# Side-chain replacements in a nanobody against blasticidin-S deaminase

The target, bacterial blasticidin-S deaminase: MKPLDFSELLVVAKENLNPKMTARNCEAGHVSCALQTTSGTIYTGVAITVPCGIGFCAEHAAIAAMINNDESRISKLVTVYKDGSILAPCGRCREFISQVDDQNDDCQILLENNIVATLAELLPEKWDKPVF

The starting nanobody, numbered sequentially along its chain: QVQLVESGGGLVQAGGSLRLSCAASGLTSSIRAMGWFRQAPGKEREFVAAIFRSGYAFYADSVKGRFTISRDNSKNTQYLQMNSLKPEDTAVYYCAASSTLNIFRSKFYDYWGQGTQVTVSS

The predicted pose of the binder on its target:
């Protein structure tokens, strides 16, 4: 399968946006993540924002879907807000991407201004390096 | 139940144009994308074009600039306008619908039409 370029993956992330309130205090779908695995399969996820620190990021949802289909190696990832703007993954999401596959240091992430960075560049001093 | 019916295929000389139609019935809100694939004799089915509900379209490199996918929501019909046709465009063209945003591989399309033959003579 032909790999997507980031302009195509960004369109997928935007298509997956579905902002709504599912309950009085639950916003979902206002942030969307699209990732493409090294096998070429696309997984998407949306954020869930609730009080009490128990929601989670769109990247976590996309990664969970990927793992549920027996894949763990990510080639490209992009996250968008409901206004169409690109969001960098938060530190928790950077750590999560790193921990689900040893090869994910090579994962490319689209940032603002069409900048592409690897996960290694975004998470350079990992806590779990084998230096201990 | 989703049903897809293609029409508009035929024989055309190189450099000519055809417009394929795909009439859809039974579409549900779960359908995320519509697409066209083609299969030449002895070859695997290959991606041609797809369109999201938003109207954003994707094309195989071999057809970019020559083919245009579109949809008419009032008629539940999508179209593939094929211009500057070449003999290598000769194939059976299939309309397909997907409940996912994985639009480039045929295995992710849940519903398929029966196909319409396009033949481009030199």
């Amino acid at each position: 399968m032909k790999p997507l370029d980031f302009s195509e993956l960004l369109v997928v992330a935007k298509e997956n946006l579905n902002p709504k309130m599912t309950a009085r205090n639950c916003e979902a779908g206002h942030v969307s993540c699209a990732l493409q695995t090294t096998s070429g399969t696309i997984y998407t996820g949306v954020a869930i924002t609730v009080p009490c620190g128990i929601g989670f990021c769109a990247e976590h949802a996309a990664i969970a879907a990927m793992i549920n289909n027996d894949e763990s190696r990510i080639s490209k990832l992009v996250t968008v807000y409901k206004d169409g703007s690109i969001l960098a993954p938060c530190g928790r999401c950077r750590e999560f991407i790193s921990q689900v596959d040893d090869q994910n240091d090579d994962c490319q992430i689209l940032l603002e201004n069409n900048i592409v960075a690897t996960l290694a560049e975004l998470l350079p001093e990992k806590w779990d390096k084998p230096v201990f | 139940q989703v049903q897809l019916v293609e029409s508009g295929g035929g024989l055309v000389q190189a450099g000519g144009s055809l417009r394929l139609s795909c009439a859809a019935s039974g579409l549900t809100s779960s359908i995320r994308a519509m697409g066209w694939f083609r299969q030449a004799p002895g070859k695997e089915r290959e991606f041609v074009a797809a369109i999201f509900r938003s109207g954003y379209a994707f094309y195989a490199d071999s057809v970019k600039g020559r083919f245009t996918i579109s949809r008419d929501n009032s008629k539940n019909t999508q179209y593939l306008q094929m211009n500057s046709l070449k003999p290598e465009d000769t194939a059976v063209y299939y309309c397909a619908a997907s409940s996912t945003l994985n639009i480039f591989r045929s295995k992710f399309y849940d519903y398929w039409g029966q196909g319409t033959q396009v033949t481009v003579s030199s």

All structures and outcomes here were computed, so statements about binding are predictions rather than measurements.

## A33L/K107R

Neither binder A33 in CDR1 nor K107 in CDR3 had a steady contact with the target. This candidate ranked better than the start and became the running best. L33 still made no steady contact, R107 grazed target T41, and binder F58 lost its packing on target V11. These small shifts do not explain the gain.

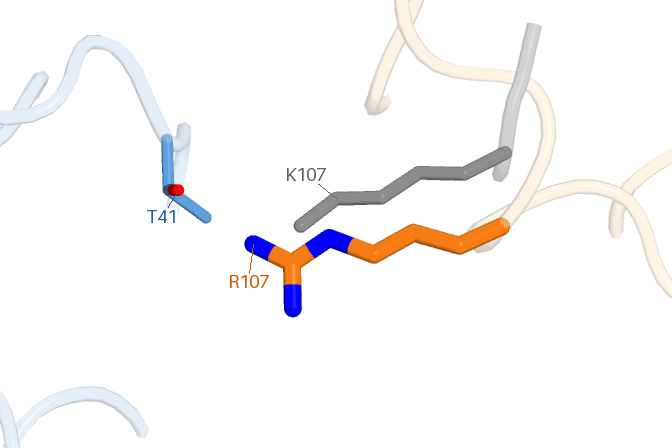
K107R beside target T41, with the old side chain gray, the new one orange and target residues blue. These views use one predicted model apiece and draw its polar contacts as dashes; the text goes by what most predictions agree on, which may be fewer bonds.

## I103Y/F104Y

In CDR3, I103 lightly touched target L4, V12 and I42, while F104 packed on target M1 and L4. The pair came out behind in the prediction and was dropped. Y103 packed on target L4, and Y104 shifted to target K2. Added bulk and polar hydroxyls may have suited this hydrophobic patch poorly.

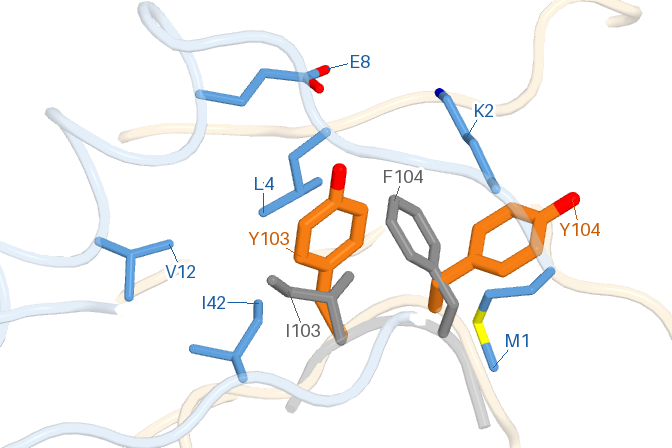
I103Y/F104Y with target M1, K2, L4, E8, V12 and I42.

## R32T/R105L

Binder R32 in CDR1 hydrogen-bonded to target N16. R105 in CDR3 packed on target M1 and bonded to the backbone of target S39. Replacing both brought a large predicted loss. T32 only brushed target E15, and L105 kept just the M1 packing. Threonine probably lacked the reach for its bond, and leucine has no side-chain donor.

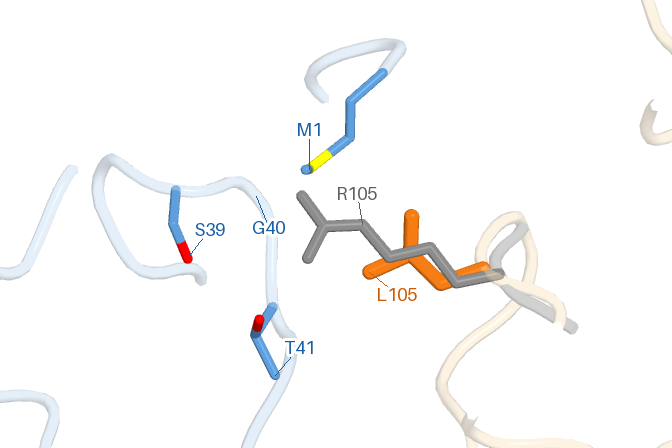
R105L with target M1, S39, G40 and T41.

## L101I/F104Y

L101 in CDR3 lay against target V12, E15 and N16, and binder F104 against target M1 and L4. The candidate ranked far worse, with no reliable bound arrangement. Isoleucine branches nearer the backbone than leucine and may have fitted poorly, but the tyrosine could also have been responsible.

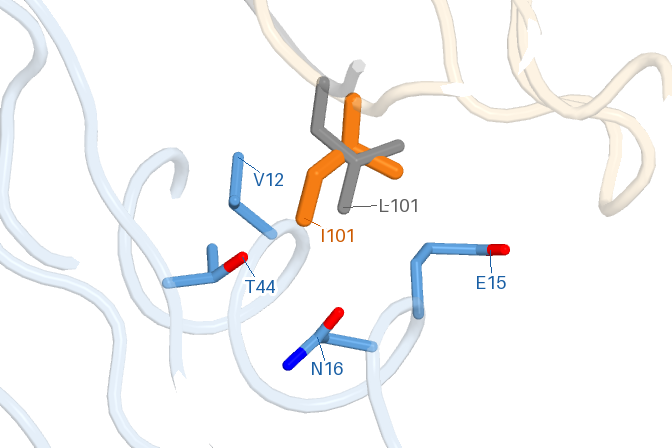
L101I with target V12, E15, N16 and T44.

## R53I/L101E

R53 in CDR2 bonded through its backbone to target E15, a residue that binder L101 also packed against. These replacements were predicted to be strongly deleterious, and the nanobody could not be placed confidently. Removing a positive charge and adding a negative one near target E15 plausibly made the pairing unfavorable.

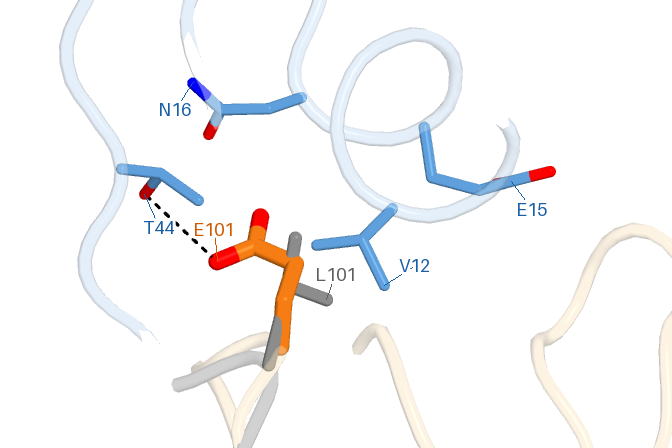
L101E with target V12, E15, N16 and T44.

## R53I/Y56H

Here the replacement of R53, with its backbone bond to target E15, accompanied one at CDR2 residue Y56, which packed on target V11. The pair fell far behind in the prediction. H56 still packed on V11, but I53 lost steady contact, and binder S54 lost its backbone bond to E15. New CDR3 contacts with target I42 and S39 did not compensate, suggesting that the CDR2 hold on E15 mattered.

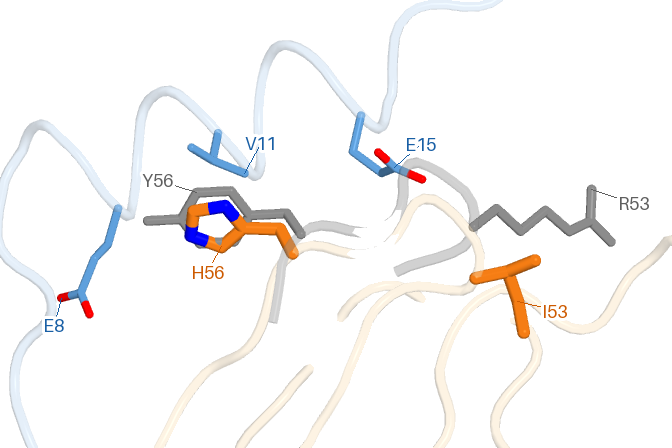
R53I/Y56H with target E8, V11 and E15.

## F52M/F58V

In CDR2, F52 covered target V11, V12 and E15, while F58 rested on target E8. Exchanging both rings was expected to hurt badly, and no dependable complex emerged. Flexible methionine and small valine probably could not supply the same broad surface against the target helix.

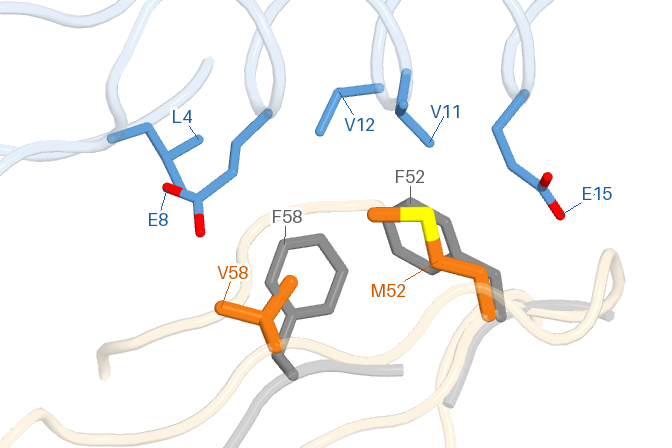
F52M/F58V with target L4, E8, V11, V12 and E15.

## L101V/I103V

Binder L101 packed on target V12, E15 and N16, whereas I103 only skimmed target L4, V12 and I42. Shortening both gave a large predicted loss. V101 kept its partners and added target T44, while V103 lost steady contact. Although new contacts formed elsewhere, binder R32 lost its bond to target N16, and R53 and S54 lost their backbone bonds to target E15. The smaller side chains may have reseated the nanobody.

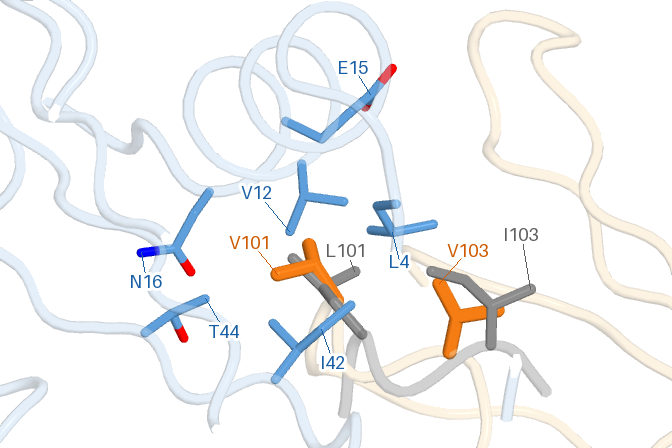
L101V/I103V with target L4, V12, E15, N16, I42 and T44.

## R53K/S54G

Both CDR2 residues bonded to target E15 through their backbones, and S54 also did so through its side chain. The candidate ranked far worse. The backbone bonds survived, but the serine hydroxyl was gone. That missing donor, or glycine's flexibility, could explain the loss, though lysine may have contributed.

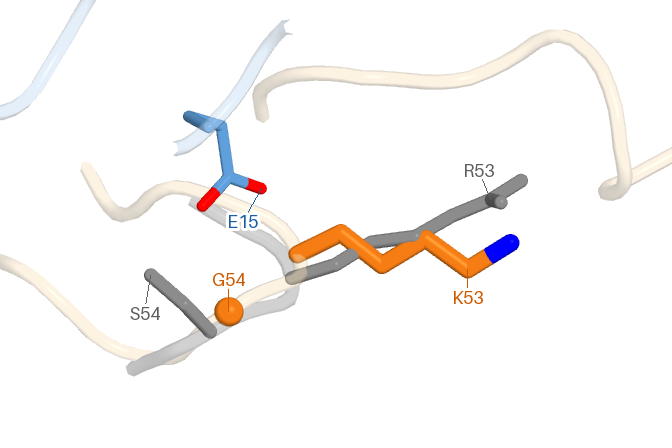
R53K/S54G with target E15.

## I103V/F104I

Binder I103 made glancing contacts with target L4, V12 and I42, next to F104 on target M1 and L4. The prediction put this pair far behind and offered no trustworthy binding position. Both replacements were hydrophobic but smaller, so they may have left the patch underfilled.

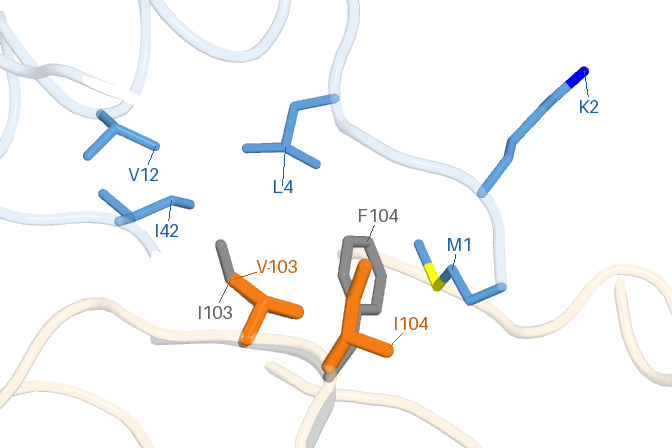
I103V/F104I with target M1, K2, L4, V12 and I42.

## Y56F/L101N

Binder Y56 sat on target V11, and L101 on target V12, E15 and N16. Together the replacements were predicted to be highly deleterious. F56 retained its packing, but N101 only grazed leucine's former partners and target T44. Binder R32 shifted to the backbone of target N16, and framework D61 lost its salt bridge with target K2. Poor packing by the polar asparagine was a likely cause.

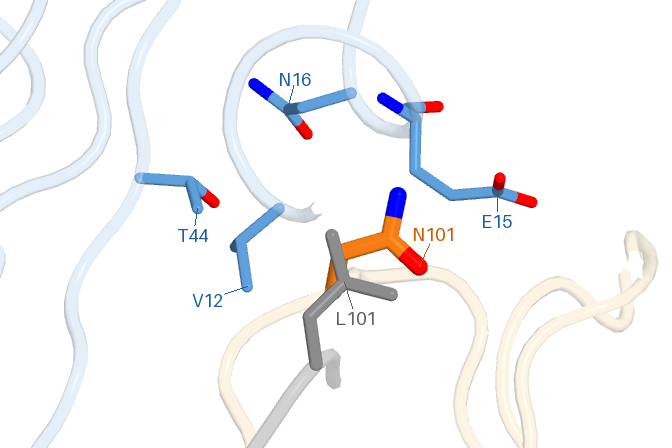
L101N with target V12, E15, N16 and T44.

## F52Y/R53S

Binder F52 packed on target V11, V12 and E15, beside the backbone bond from R53 to E15. This candidate ranked far worse and had no confidently modelled complex. The added hydroxyl may have crowded the helix, or losing arginine may have weakened attraction to the glutamate.

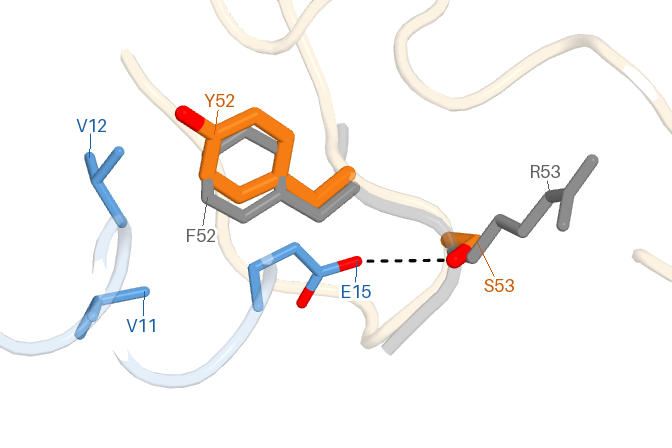
F52Y/R53S with target V11, V12 and E15.

## N102S/D110N

In CDR3, N102 packed on target I42 and bonded to its backbone, while D110 had no steady contact. The pair came out ahead in the prediction and became the running best, retaining A33L/K107R.

S102 kept the backbone bond but gave up the packing. Binder I103 and F104 now packed on target I42, and R107 formed a salt bridge with target E71, although F58 left target E8. The smaller serine may have let the loop settle against the strand, and neutralizing D110 may have freed R107. Neither replacement was tested alone.

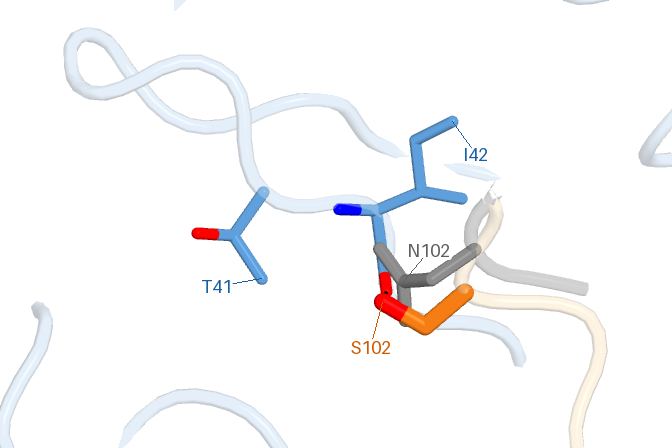
N102S with target T41 and I42.

## R53Q/L101I

In the new running best, binder R53 still bonded to target E15, and L101 still packed on target V12, E15 and N16. The result was a large predicted loss. Q53 had no steady contact, and I101 no longer reached V12. Binder S54 lost its backbone bond to E15, while R32 moved from N16 to the E15 backbone. Even these modest replacements seemed to disturb the fit around the helix.

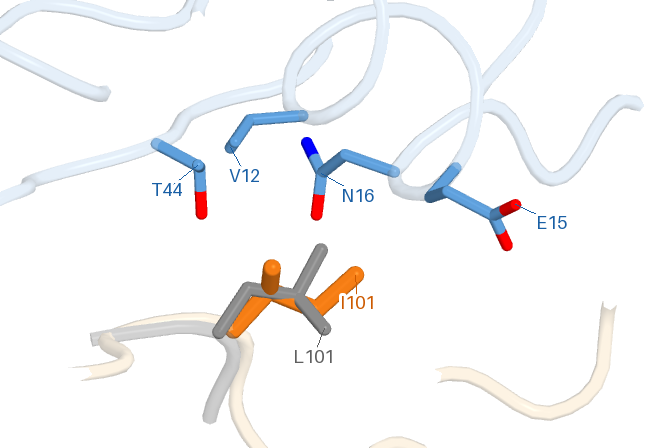
L101I with target V12, E15, N16 and T44.

## L101S/F104L

Binder L101 covered target V12, E15 and N16, and F104 now spanned target M1, L4 and I42. Shrinking both was expected to hurt severely, and the bound position was left uncertain. The candidate probably gave up too much hydrophobic surface.

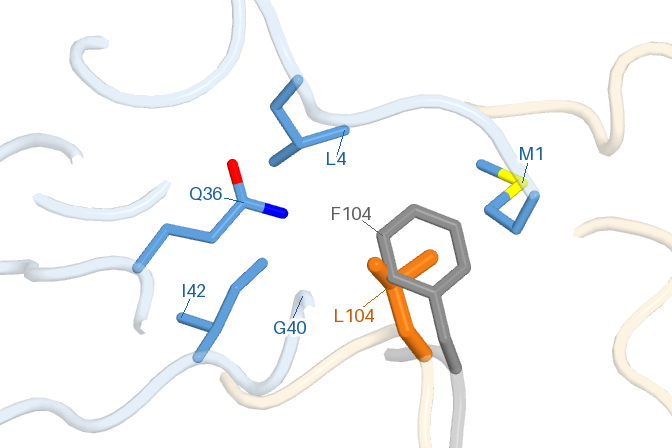
F104L with target M1, L4, Q36, G40 and I42.

## I103L/R107T

Binder I103 packed on target I42, and R107 paired with target E71. The candidate ranked worse and was not kept. L103 retained the packing and added a backbone-to-backbone bond with I42, but T107 merely brushed target N69. Among other shifts, binder F52 left target V11, R32 lost its bond to target N16, and R53 lost its bond to target E15. These losses and the broken salt bridge probably outweighed the new contacts.

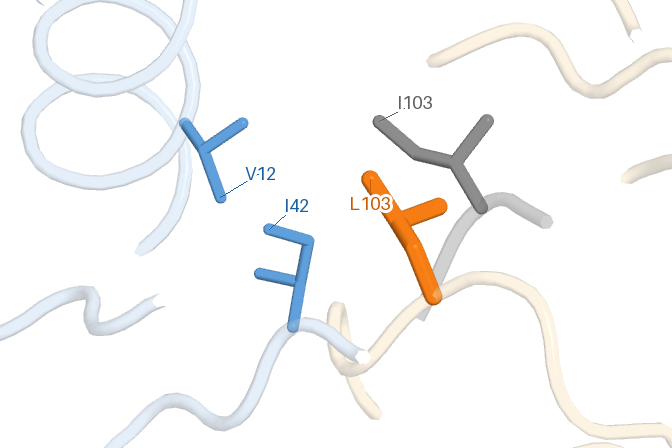
I103L with target V12 and I42.

## The final design

The overall best carried A33L/N102S/K107R/D110N and ranked far better than the start, with a confidently predicted interface.

Its sequence: QVQLVESGGGLVQAGGSLRLSCAASGLTSSIRLMGWFRQAPGKEREFVAAIFRSGYAFYADSVKGRFTISRDNSKNTQYLQMNSLKPEDTAVYYCAASSTLSIFRSRFYNYWGQGTQVTVSS

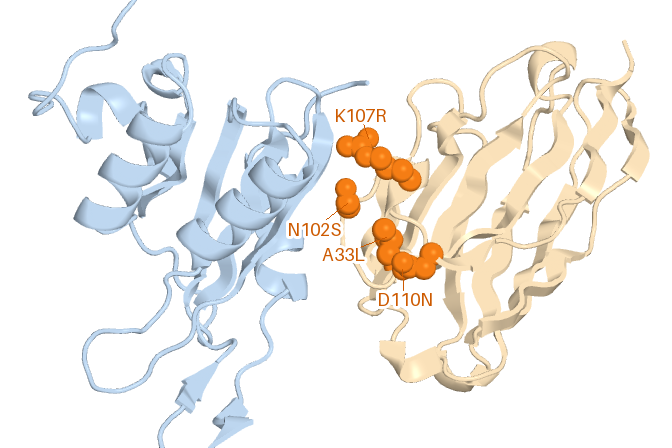
The final complex, with the target pale blue, the binder pale orange and side chains that differ from the start as orange spheres.

## What this target wants from a binder

Along the target helix bearing V11, V12, E15 and N16, the predictions favored aromatic residues at binder positions 52 and 56 and leucine at 101. They also favored a hydrogen-bonding network, with binder R32 reaching target N16, and the R53 backbone and S54 backbone and hydroxyl meeting target E15.

On the neighboring surface, the favored CDR3 had a small donor, S102, bonded to the target I42 backbone. Hydrophobic I103 and F104 covered I42, with F104 extending to target M1 and L4. Binder R105 bonded to target S39 and T41, R107 supplied a positive charge for target E71, and F108 packed on target T41, Y43 and N69.

The predictions argued against making binder position 101 smaller, polar or beta-branched, replacing R53, shrinking the aromatic rings, adding a hydroxyl at 104 or removing the donors around the target helix. Because every candidate carried a pair of replacements, these preferences are inferences from recurring patterns and modelled contacts.